Designing a minibinder for an AcrR family regulator

The target is an AcrR family transcriptional regulator from Actinomycetes.

Target sequence: MARKAPRHAEAERNDQALLIAAKQVLKAEGARASVAAIAARAGVGMATVYRRYRTKEEFFQRLCVLALEQWIKAAEEGLRMDDPWGGLVHYVSAALDFGGGSLGSLAGTVPVSEEMAEAFTRSEGLWHSLVARAHEAGVLRADVTSVDIDLLIEQLGQASLVEHLARQGRTEHLDEARGARQRMIMIALDGLRPGHPSLPAPPPPTDLLSRRWSM

Starting binder sequence: SEWDRLSPRKKRELRRRFAELERQFRELVRRQRENYGDDSGNPDSPLSKHLRALRFFFLALMKGAFDQVAAE

Computed backbone of the complex, before any changes:
């Protein structure tokens, strides 16, 4: 029936709007972000939100799963592309657009659900498949690992000059800052191609990121 | 380092957040081992691969917490 299709599309638009709003509100307010503030920013009524999410905890857990599903979709899209390099770039570009760490501001305040952990595990597997395919095709330099690329995404995704100027209301320089960021991303991605001088040092160990937080 | 540049107040908050994340991680690991049984230490088993991915997830959560607290 036509009404079922419009309701499904509306629910999908609401989920996307809620996710975008949540990233913005969580960035500004951290763990104190309210469902009401997120719904208001998304233009979604509270009745609609509570019809789908019964508690604040469930709301945030489901939004985290939705965010991970965006990464999964981008990885699946990349794997379907005939060009392994294009597929890899598609995923990395999407990962940078989705932003790292915005929903992570709830880390340690909202429990990690098994659904979140399963979605992350699936996303991780797809990511490794993208890297493996690019290596097998010879389009990703042999001395680069997924850990190297993870680190690169982390650095490229950090608070940028664009975000700094936007917070100050300095709109006259935003286009220049955005252009500079795009150039930096392209330079970094070109460095992952074969045909460059050998990288210094051995590849990073898989546990390098965990060492960062050890005491 | 980024850690050394943090105020004592921010360091205390991050230690609390990291301790809670580590507690949650250990609980989920315990539940997964109970659900899937002993894998005899096989690093290539589905359970072992799942636990490694779960560890990376919690590292990403620690980064999210760090970024939020550092920006305060």
């Amino acid at each position: 029936m036509a009404r079922k299709a419009p309701r499904h599309a509306e629910a999908e638009r609401n989920d996307q709007a809620l996710l975008i709003a949540a990233k913005q509100v969580l960035k500004a307010e951290g763990a104190r972000a309210s469902v009401a503030a997120i719904a208001a920013r998304a233009g979604v009524g509270m009745a609609t939100v509570y019809r789908r999410y019964r508690t604040k905890e469930e709301f945030f857990q489901r939004l985290c799963v939705l965010a991970l599903e965006q990464w999964i979709k981008a990885a699946e899209e990349g794997l379907r592309m005939d060009d392994p390099w294009g597929g890899l770039v598609h995923y990395v570009s999407a990962a940078l657009d989705f932003g790292g760490g915005s929903l992570g501001s709830l880390a340690g305040t909202v429990p990690v659900s098994e659904e979140m952990a399963e979605a992350f595990t699936r996303s991780e597997g797809l990511w490794h498949s993208l890297v493996a395919r690019a290596h097998e095709a010879g389009v990703l330099r042999a001395d680069v690992t997924s850990v190297d690329i993870d680190l690169l995404i982390e650095q490229l995704g950090q608070a940028s000059l664009v975000e700094h100027l936007a917070r100050q209301g300095r709109t006259e320089h935003l286009d220049e800052a955005r252009g500079a960021r795009q150039r930096m991303i392209m330079i970094a991605l070109d460095g992952l191609r074969p045909g460059h001088p050998s990288l210094p040092a051995p590849p990073p160990p898989t546990d390098l990121l965990s060492r960062r937080w050890s005491m | 380092s980024e850690w050394d540049r943090l105020s004592p107040r921010k360091k205390r908050e991050l230690r609390r957040r990291f301790a809670e994340l580590e507690r949650q991680f250990r609980e989920l690991v315990r539940r997964q081992r109970e659900n899937y049984g002993d894998d005899s230490g096989n690093p290539d088993s589905p359970l072992s691969k799942h636990l490694r991915a779960l560890r990376f997830f919690f590292l990403a959560l620690m980064k999210g917490a760090f970024d939020q607290v550092a920006a305060e």

Every structure here is modelled, and every effect on binding is predicted from those models rather than measured.

1. Problem: What happens on changing the binder's asparagine 35 to lysine, in its first helix? Solution: Computed binding stays about level, so the starting sequence remains the working design. Asn35 has no steady partner, whereas the positively charged lysine forms a salt bridge with the target's Glu118. Meanwhile, binder Arg15 loses touch with target Met215, which may offset the gain.

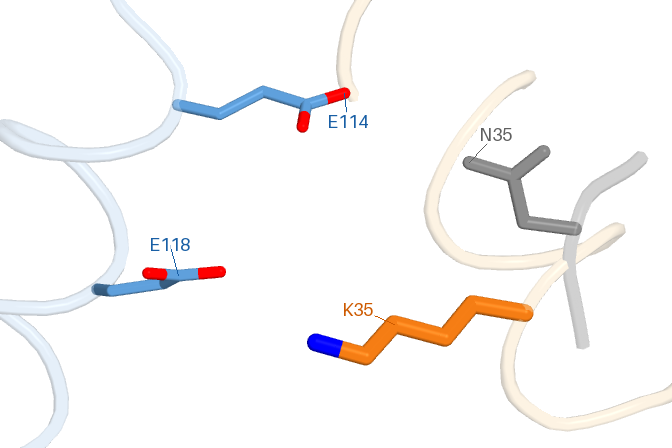
Asparagine 35 to lysine near target Glu114 and Glu118, with the old side chain gray, the new one orange and target residues blue. Each close-up shows one of several predicted models, with close polar atoms joined by dashes; the text counts only contacts that most of the models share.

2. Problem: How does changing glutamine 24 to aspartate, also in the first helix, affect the binder? Solution: Predicted affinity falls, and Gln24 stays. The glutamine rests against the target's Pro111, while the variant cannot be placed reliably. Aspartate is shorter and charged, which probably makes it a poor neighbor for proline's nonpolar ring.

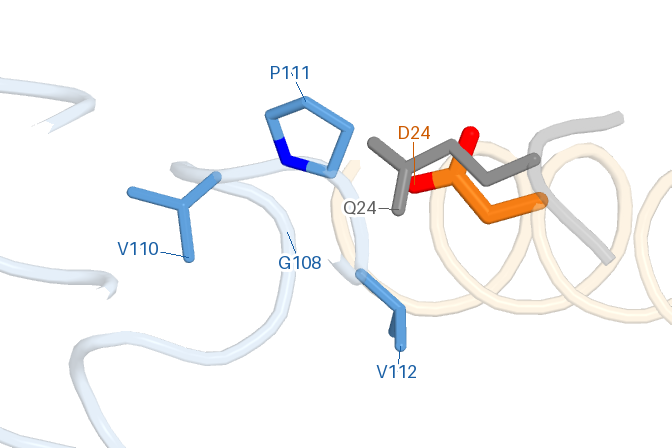
Glutamine 24 to aspartate, beside target Gly108, Val110, Pro111 and Val112.

3. Problem: What about changing leucine 54 to isoleucine and leucine 59 to phenylalanine, in the binder's second helix? Solution: This variant is less likely to bind, by the model, and is dropped. Leu54 normally meets target Ala117 and Leu59 meets target Ser210, but where their replacements sit is uncertain. Both remain hydrophobic, suggesting a problem of shape at one or both positions.

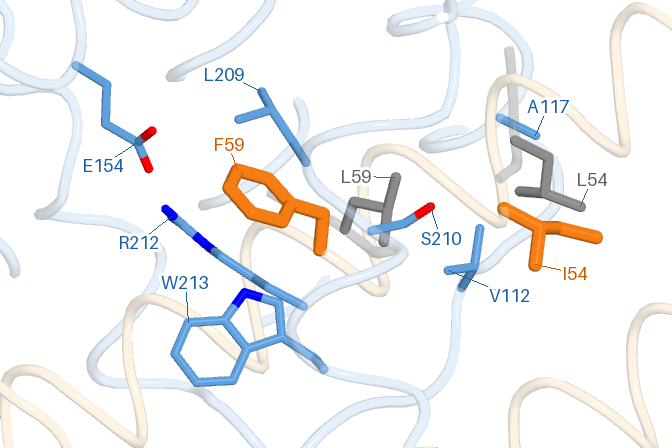
Leucine 54 to isoleucine and leucine 59 to phenylalanine, with target residues including Ala117, Ser210 and Trp213.

4. Problem: How does the second helix respond to changing leucine 61 to phenylalanine and phenylalanine 66 to methionine? Solution: Computed binding goes down, so neither change is kept. In the working design, Leu61 lies against target Ala107 and Phe66 against target Trp213. The variant gives no dependable arrangement. Extra bulk beside the alanine or a missing aromatic partner for the tryptophan could be responsible.

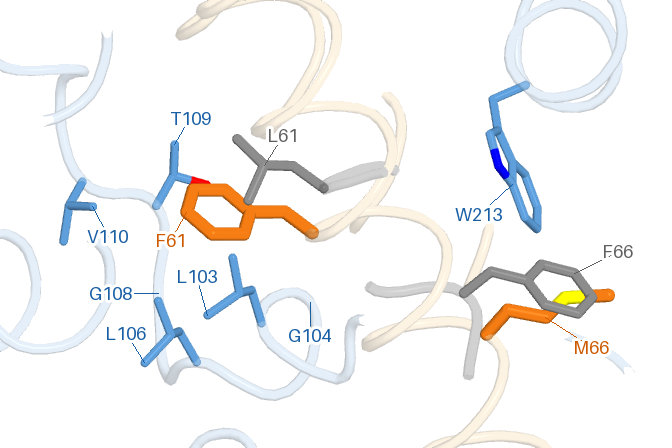
Leucine 61 to phenylalanine and phenylalanine 66 to methionine, with target residues including Gly104, Gly108 and Trp213.

5. Problem: What follows from changing glutamate 22 to arginine and glutamine 32 to phenylalanine, in the first helix? Solution: Predicted affinity rises, and both changes enter the working design. Neither original residue has a steady target contact. Now Arg22 reaches target Met215, which binder Arg15 lets go of, and Phe32 covers target Ala117. Burying these nonpolar surfaces plausibly helps, though the credit cannot be divided between the changes.

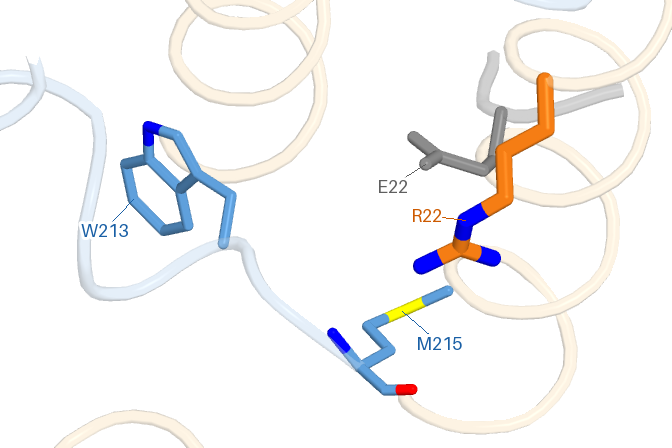
Glutamate 22 to arginine, near target Trp213 and Met215.

6. Problem: What if the changes are glutamate 2 to leucine, in the binder's opening loop, and the new phenylalanine 32 to tryptophan? Solution: Computed binding drops sharply, and the working design stands. Glu2 has a salt bridge to target Arg212 that leucine cannot make, and tryptophan may be too large for Phe32's place on target Ala117. With no trustworthy structure for the variant, the cause remains open.

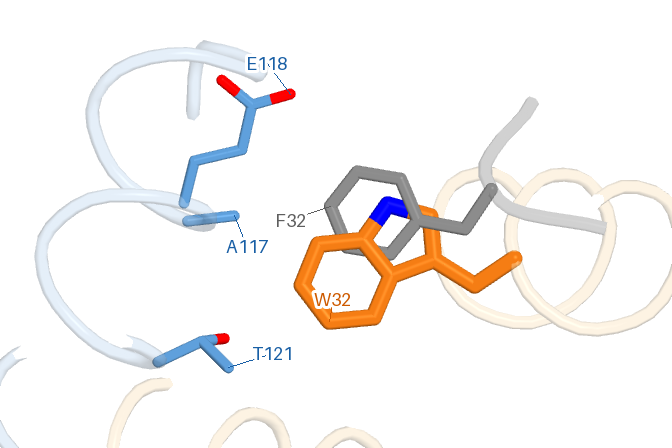
Phenylalanine 32 to tryptophan, beside target Ala117, Glu118 and Thr121.

7. Problem: How does the binder fare with a change in each helix, leucine 28 to methionine and phenylalanine 57 to valine? Solution: The model finds it far less likely to bind, and both are discarded. Leu28 touches target Val112 and Glu114, while Phe57 sits in a hydrophobic patch formed by target Val112, Met116, Ala117 and Phe120. The variant's position is unresolved. Valine probably leaves that patch underfilled, although the methionine may contribute.

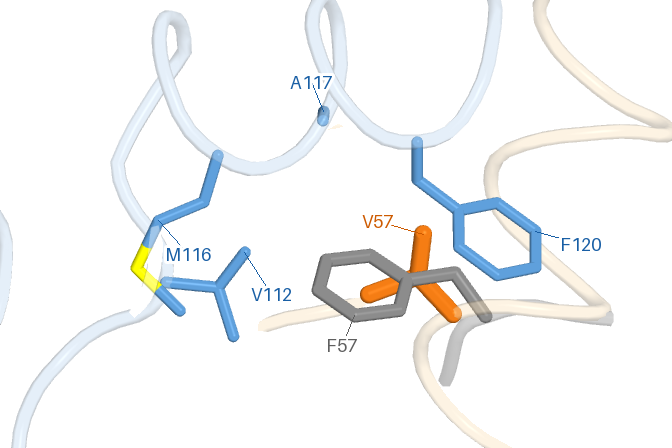
Phenylalanine 57 to valine, among target Val112, Met116, Ala117 and Phe120.

8. Problem: Near the end of the second helix, what comes of changing glycine 64 to asparagine and glutamine 68 to leucine? Solution: Predicted affinity falls steeply, so the originals remain. Gly64 just grazes target Gly104, and Gln68 lies against target Gly30 and Ser105. No convincing complex emerges for the variant. Asparagine might crowd a close approach to the target's backbone, or leucine might suit this partly polar spot poorly.

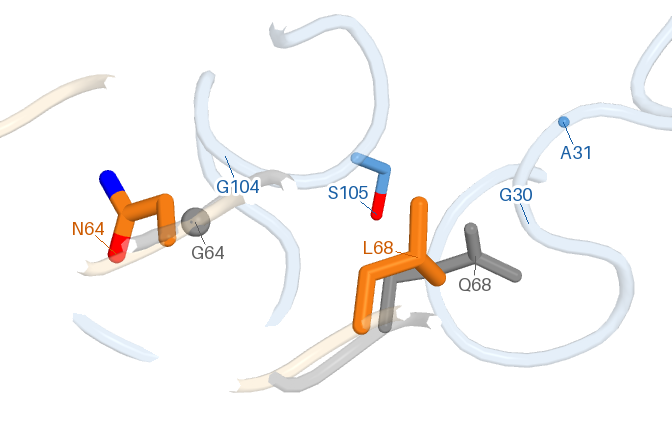
Glycine 64 to asparagine and glutamine 68 to leucine, near target Gly30, Ala31, Gly104 and Ser105.

9. Problem: What is the effect of changing the binder's glutamine 24 to lysine and, in the second helix, phenylalanine 56 to leucine? Solution: Computed binding goes far down, and the pair is set aside. In the working design, Gln24 touches target Pro111 and hydrogen bonds to the backbone of target Val112, while Phe56 meets target Phe120. Losing glutamine's neutral amide could explain both this and the aspartate result, but the variant has no reliable placement and the leucine cannot be ruled out.

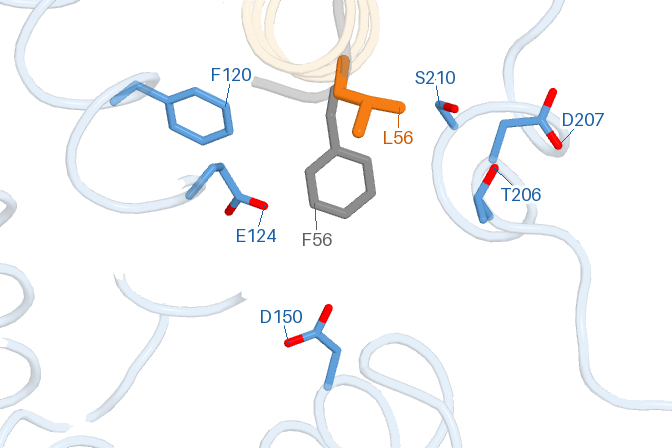
Phenylalanine 56 to leucine, with target residues including Phe120, Glu124 and Thr206.

10. Problem: With Arg22 and Phe32 now in the binder, what does changing asparagine 35 to lysine do? Solution: Predicted affinity rises greatly, and Lys35 joins the working design. Where asparagine has no lasting contact, lysine forms salt bridges with both Glu114 and Glu118 of the target. That apparently outweighs binder Asp67 coming near the like-charged target Glu154. The same change reached only Glu118 in variant 1, so the intervening changes may position it better. A change's value can depend on the rest of the design.

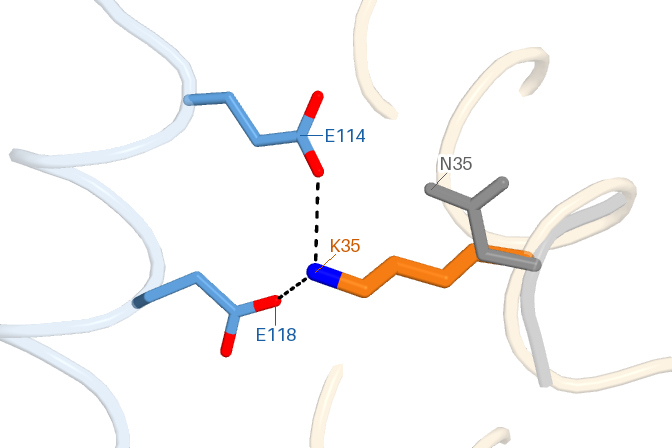
Asparagine 35 to lysine, with target Glu114 and Glu118.

11. Problem: What results from changing phenylalanine 56 to aspartate and leucine 61 to proline, both in the second helix? Solution: Binding becomes much less likely in the model, and neither is retained. The original residues make nonpolar contacts with target Phe120 and Ala107, respectively, and the variant finds no clear seat. Aspartate offers a charge to an aromatic ring, and proline tends to break helices, so either could do the damage.

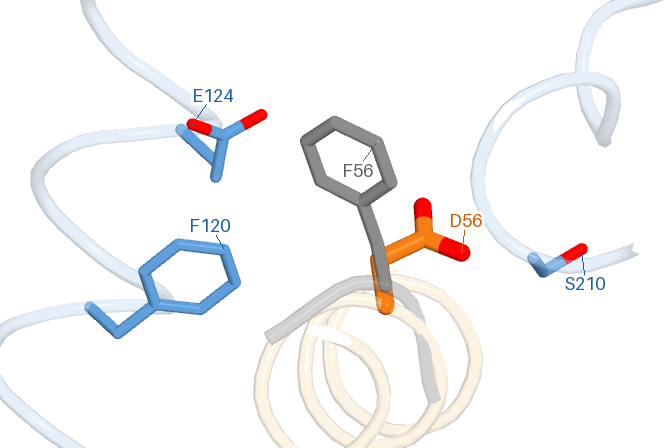
Phenylalanine 56 to aspartate, near target Phe120, Glu124 and Ser210.

12. Problem: Where does changing glutamate 2 to tryptophan and phenylalanine 57 to serine leave the binder? Solution: Computed binding plunges, and the working design is unchanged. The variant, which cannot be positioned with confidence, gives up the charge that pairs with target Arg212 and the ring that fills the hydrophobic patch. Small, polar serine is a likely culprit, though it is not tested alone.

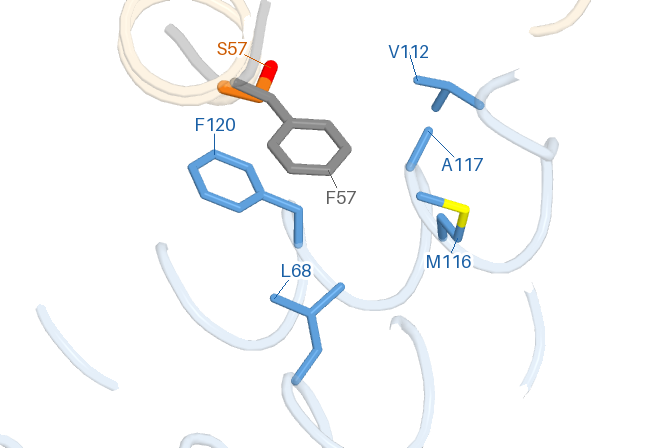
Phenylalanine 57 to serine, overlaid on the earlier design's pose, with target Leu68, Val112, Met116, Ala117 and Phe120.

13. Problem: What does a single change in the first helix, arginine 17 to glutamine, bring? Solution: A large fall in predicted affinity follows, so Arg17 stays. The arginine hydrogen bonds to the backbone of target Ser105 and Ala107 and lies along target Gly108 and Thr109. Glutamine holds none of these contacts. Binder Glu20 also loses target Gly108, and binder Leu21 loses target Ala107 and Gly108, suggesting that the long arginine anchors this whole stretch.

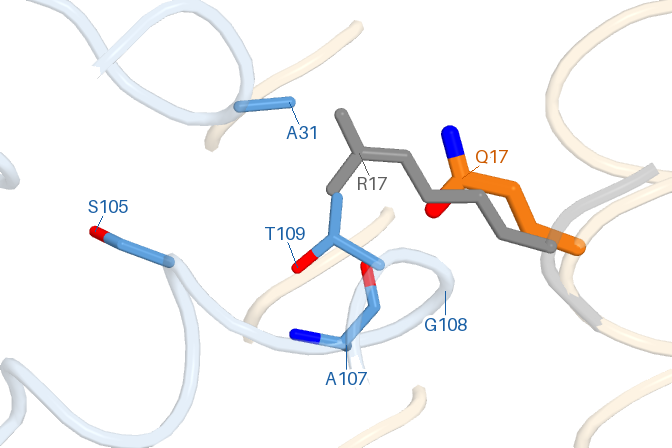
Arginine 17 to glutamine, beside target Ser105, Ala107, Gly108 and Thr109.

14. Problem: How about changing the binder's phenylalanine 57 to tryptophan and glutamine 68 to aspartate? Solution: Computed binding goes down heavily, and the variant is dropped. Trp57 touches the same hydrophobic patch, Asp68 keeps target Ser105 and adds a hydrogen bond to the backbone of target Ala31, and binder Ala65 gains target Ala107. However, binder Lys35 loses its salt bridge to target Glu114. That may matter, but the contacts do not fully explain so large a fall.

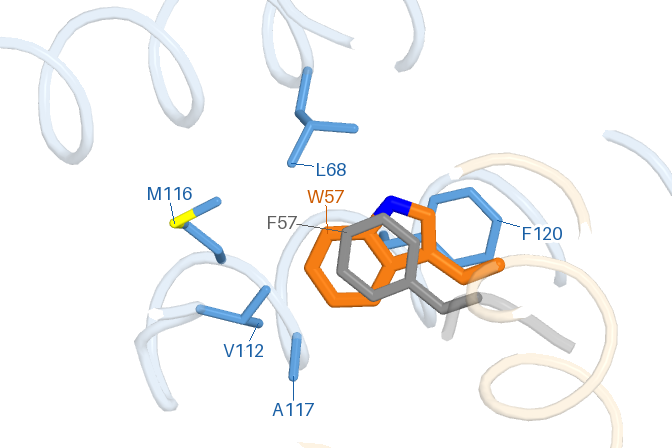
Phenylalanine 57 to tryptophan, among target Leu68, Val112, Met116, Ala117 and Phe120.

15. Problem: What happens on changing glutamate 2 to arginine and, in the second helix, alanine 53 to serine? Solution: Predicted affinity hardly moves, and neither is adopted. Binder position 2 trades its salt bridge with target Arg212 for a like-charge encounter. Ser53 loses alanine's contact with target Phe120 but hydrogen bonds to target Thr121, and binder Arg31 picks up target Glu114. Gains and losses may cancel, or the Glu2 bridge may count for little.

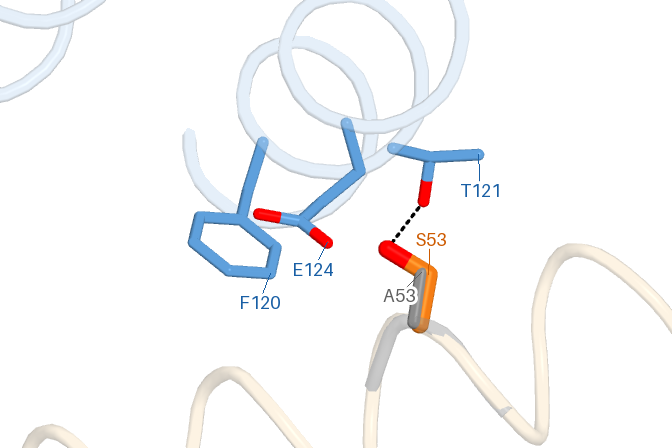
Alanine 53 to serine, near target Phe120, Thr121 and Glu124.

16. Problem: What comes of changing phenylalanine 25 to tyrosine in the first helix and phenylalanine 56 to isoleucine in the second? Solution: The variant is more likely to bind, by the model, and becomes the working design. Tyr25 still meets target Met215 and Ile56 still meets target Phe120, so the contacts offer no clear reason. Neither change is isolated, but position 56 evidently need not be aromatic.

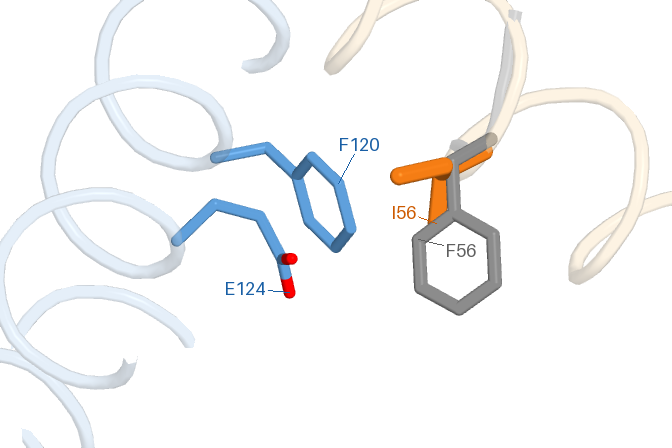
Phenylalanine 56 to isoleucine, beside target Phe120 and Glu124.

17. Problem: How does the second helix take changing leucine 61 to phenylalanine and lysine 63 to asparagine? Solution: Predicted affinity declines, and both originals stay. Phe61 reaches beyond target Ala107 to Gly104, Val112 and Met116, and Asn63 hydrogen bonds to target Trp213 and the backbone of target Leu209. Yet Lys63's salt bridge to target Glu154 disappears, and binder Arg17 loses its hold on target Ala107 and Gly108. The added contacts seem to be worth less than those surrendered.

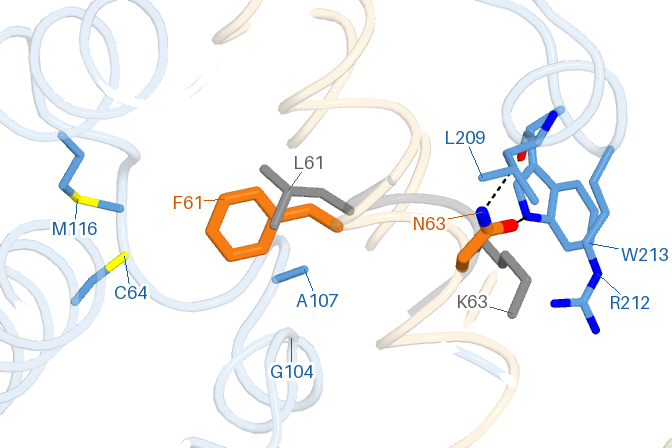
Leucine 61 to phenylalanine and lysine 63 to asparagine, with target residues including Ala107, Met116, Leu209 and Trp213.

18. Problem: What does changing the binder's leucine 59 to tyrosine do? Solution: Computed binding is about the same, so Leu59 remains. Tyrosine exchanges contacts with target Ser210, Trp213 and Met215 for target Leu209. Binder Lys63 settles against target Glu154, while binder Arg22 loses its hydrogen bond to the backbone of target Ser214. It looks like an even trade.

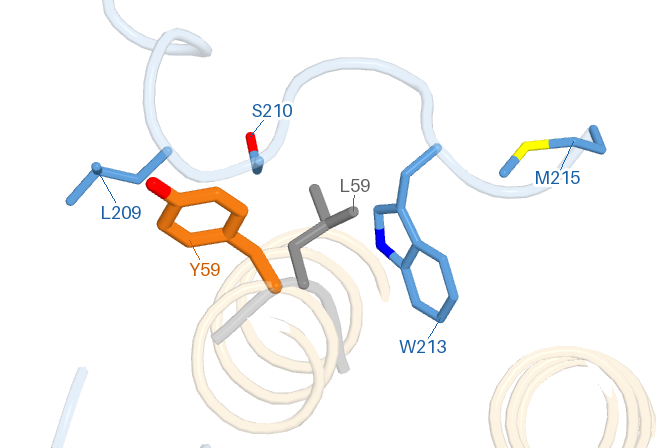
Leucine 59 to tyrosine, near target Leu209, Ser210, Trp213 and Met215.

The best design overall is variant 16, with predicted binding far above the start. It carries glutamate 22 to arginine, phenylalanine 25 to tyrosine, glutamine 32 to phenylalanine, asparagine 35 to lysine and phenylalanine 56 to isoleucine.

Final binder sequence: SEWDRLSPRKKRELRRRFAELRRQYRELVRRFREKYGDDSGNPDSPLSKHLRALRIFFLALMKGAFDQVAAE

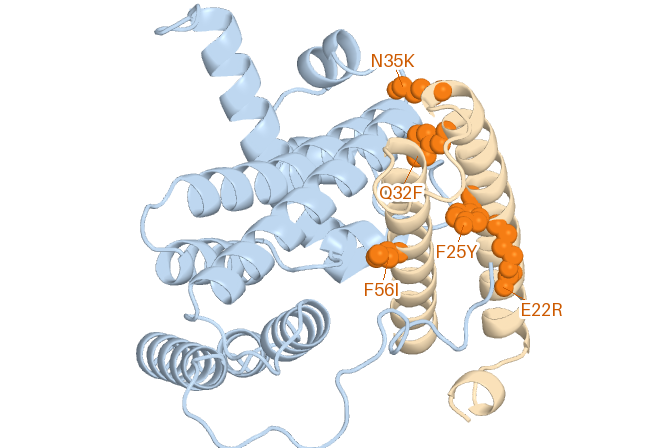
The final complex, with the target pale blue, the binder pale orange and side chains that differ from the start as orange spheres.

So what does this target want? The predictions favor well-fitted hydrophobic side chains: binder Phe57 in the patch of target Val112, Met116, Ala117 and Phe120, supported by binder Phe32, Ile56 and Leu61. At the target's tail, Trp213 and Met215 are covered by the binder's Phe18, Arg22, Tyr25, Leu59, Met62 and Phe66.

Among the binder's polar residues, the predictions favor Arg17 and Gln24 for hydrogen bonds to the target's backbone, and Lys35, given Arg22 and Phe32, to pair with target Glu114 and Glu118. Single changes support each of those three choices. The case for binder Lys63 beside target Glu154 is less direct.

The model argues against a shorter side chain at binder position 17 or a charge at 24. From paired changes, and so less certainly, it also disfavors shrinking or enlarging Phe57, adding bulk at 32 or 61, placing aspartate at 56 or proline at 61, and replacing Gln68. Extra contacts appear to be a poor bargain when they disturb the existing anchors.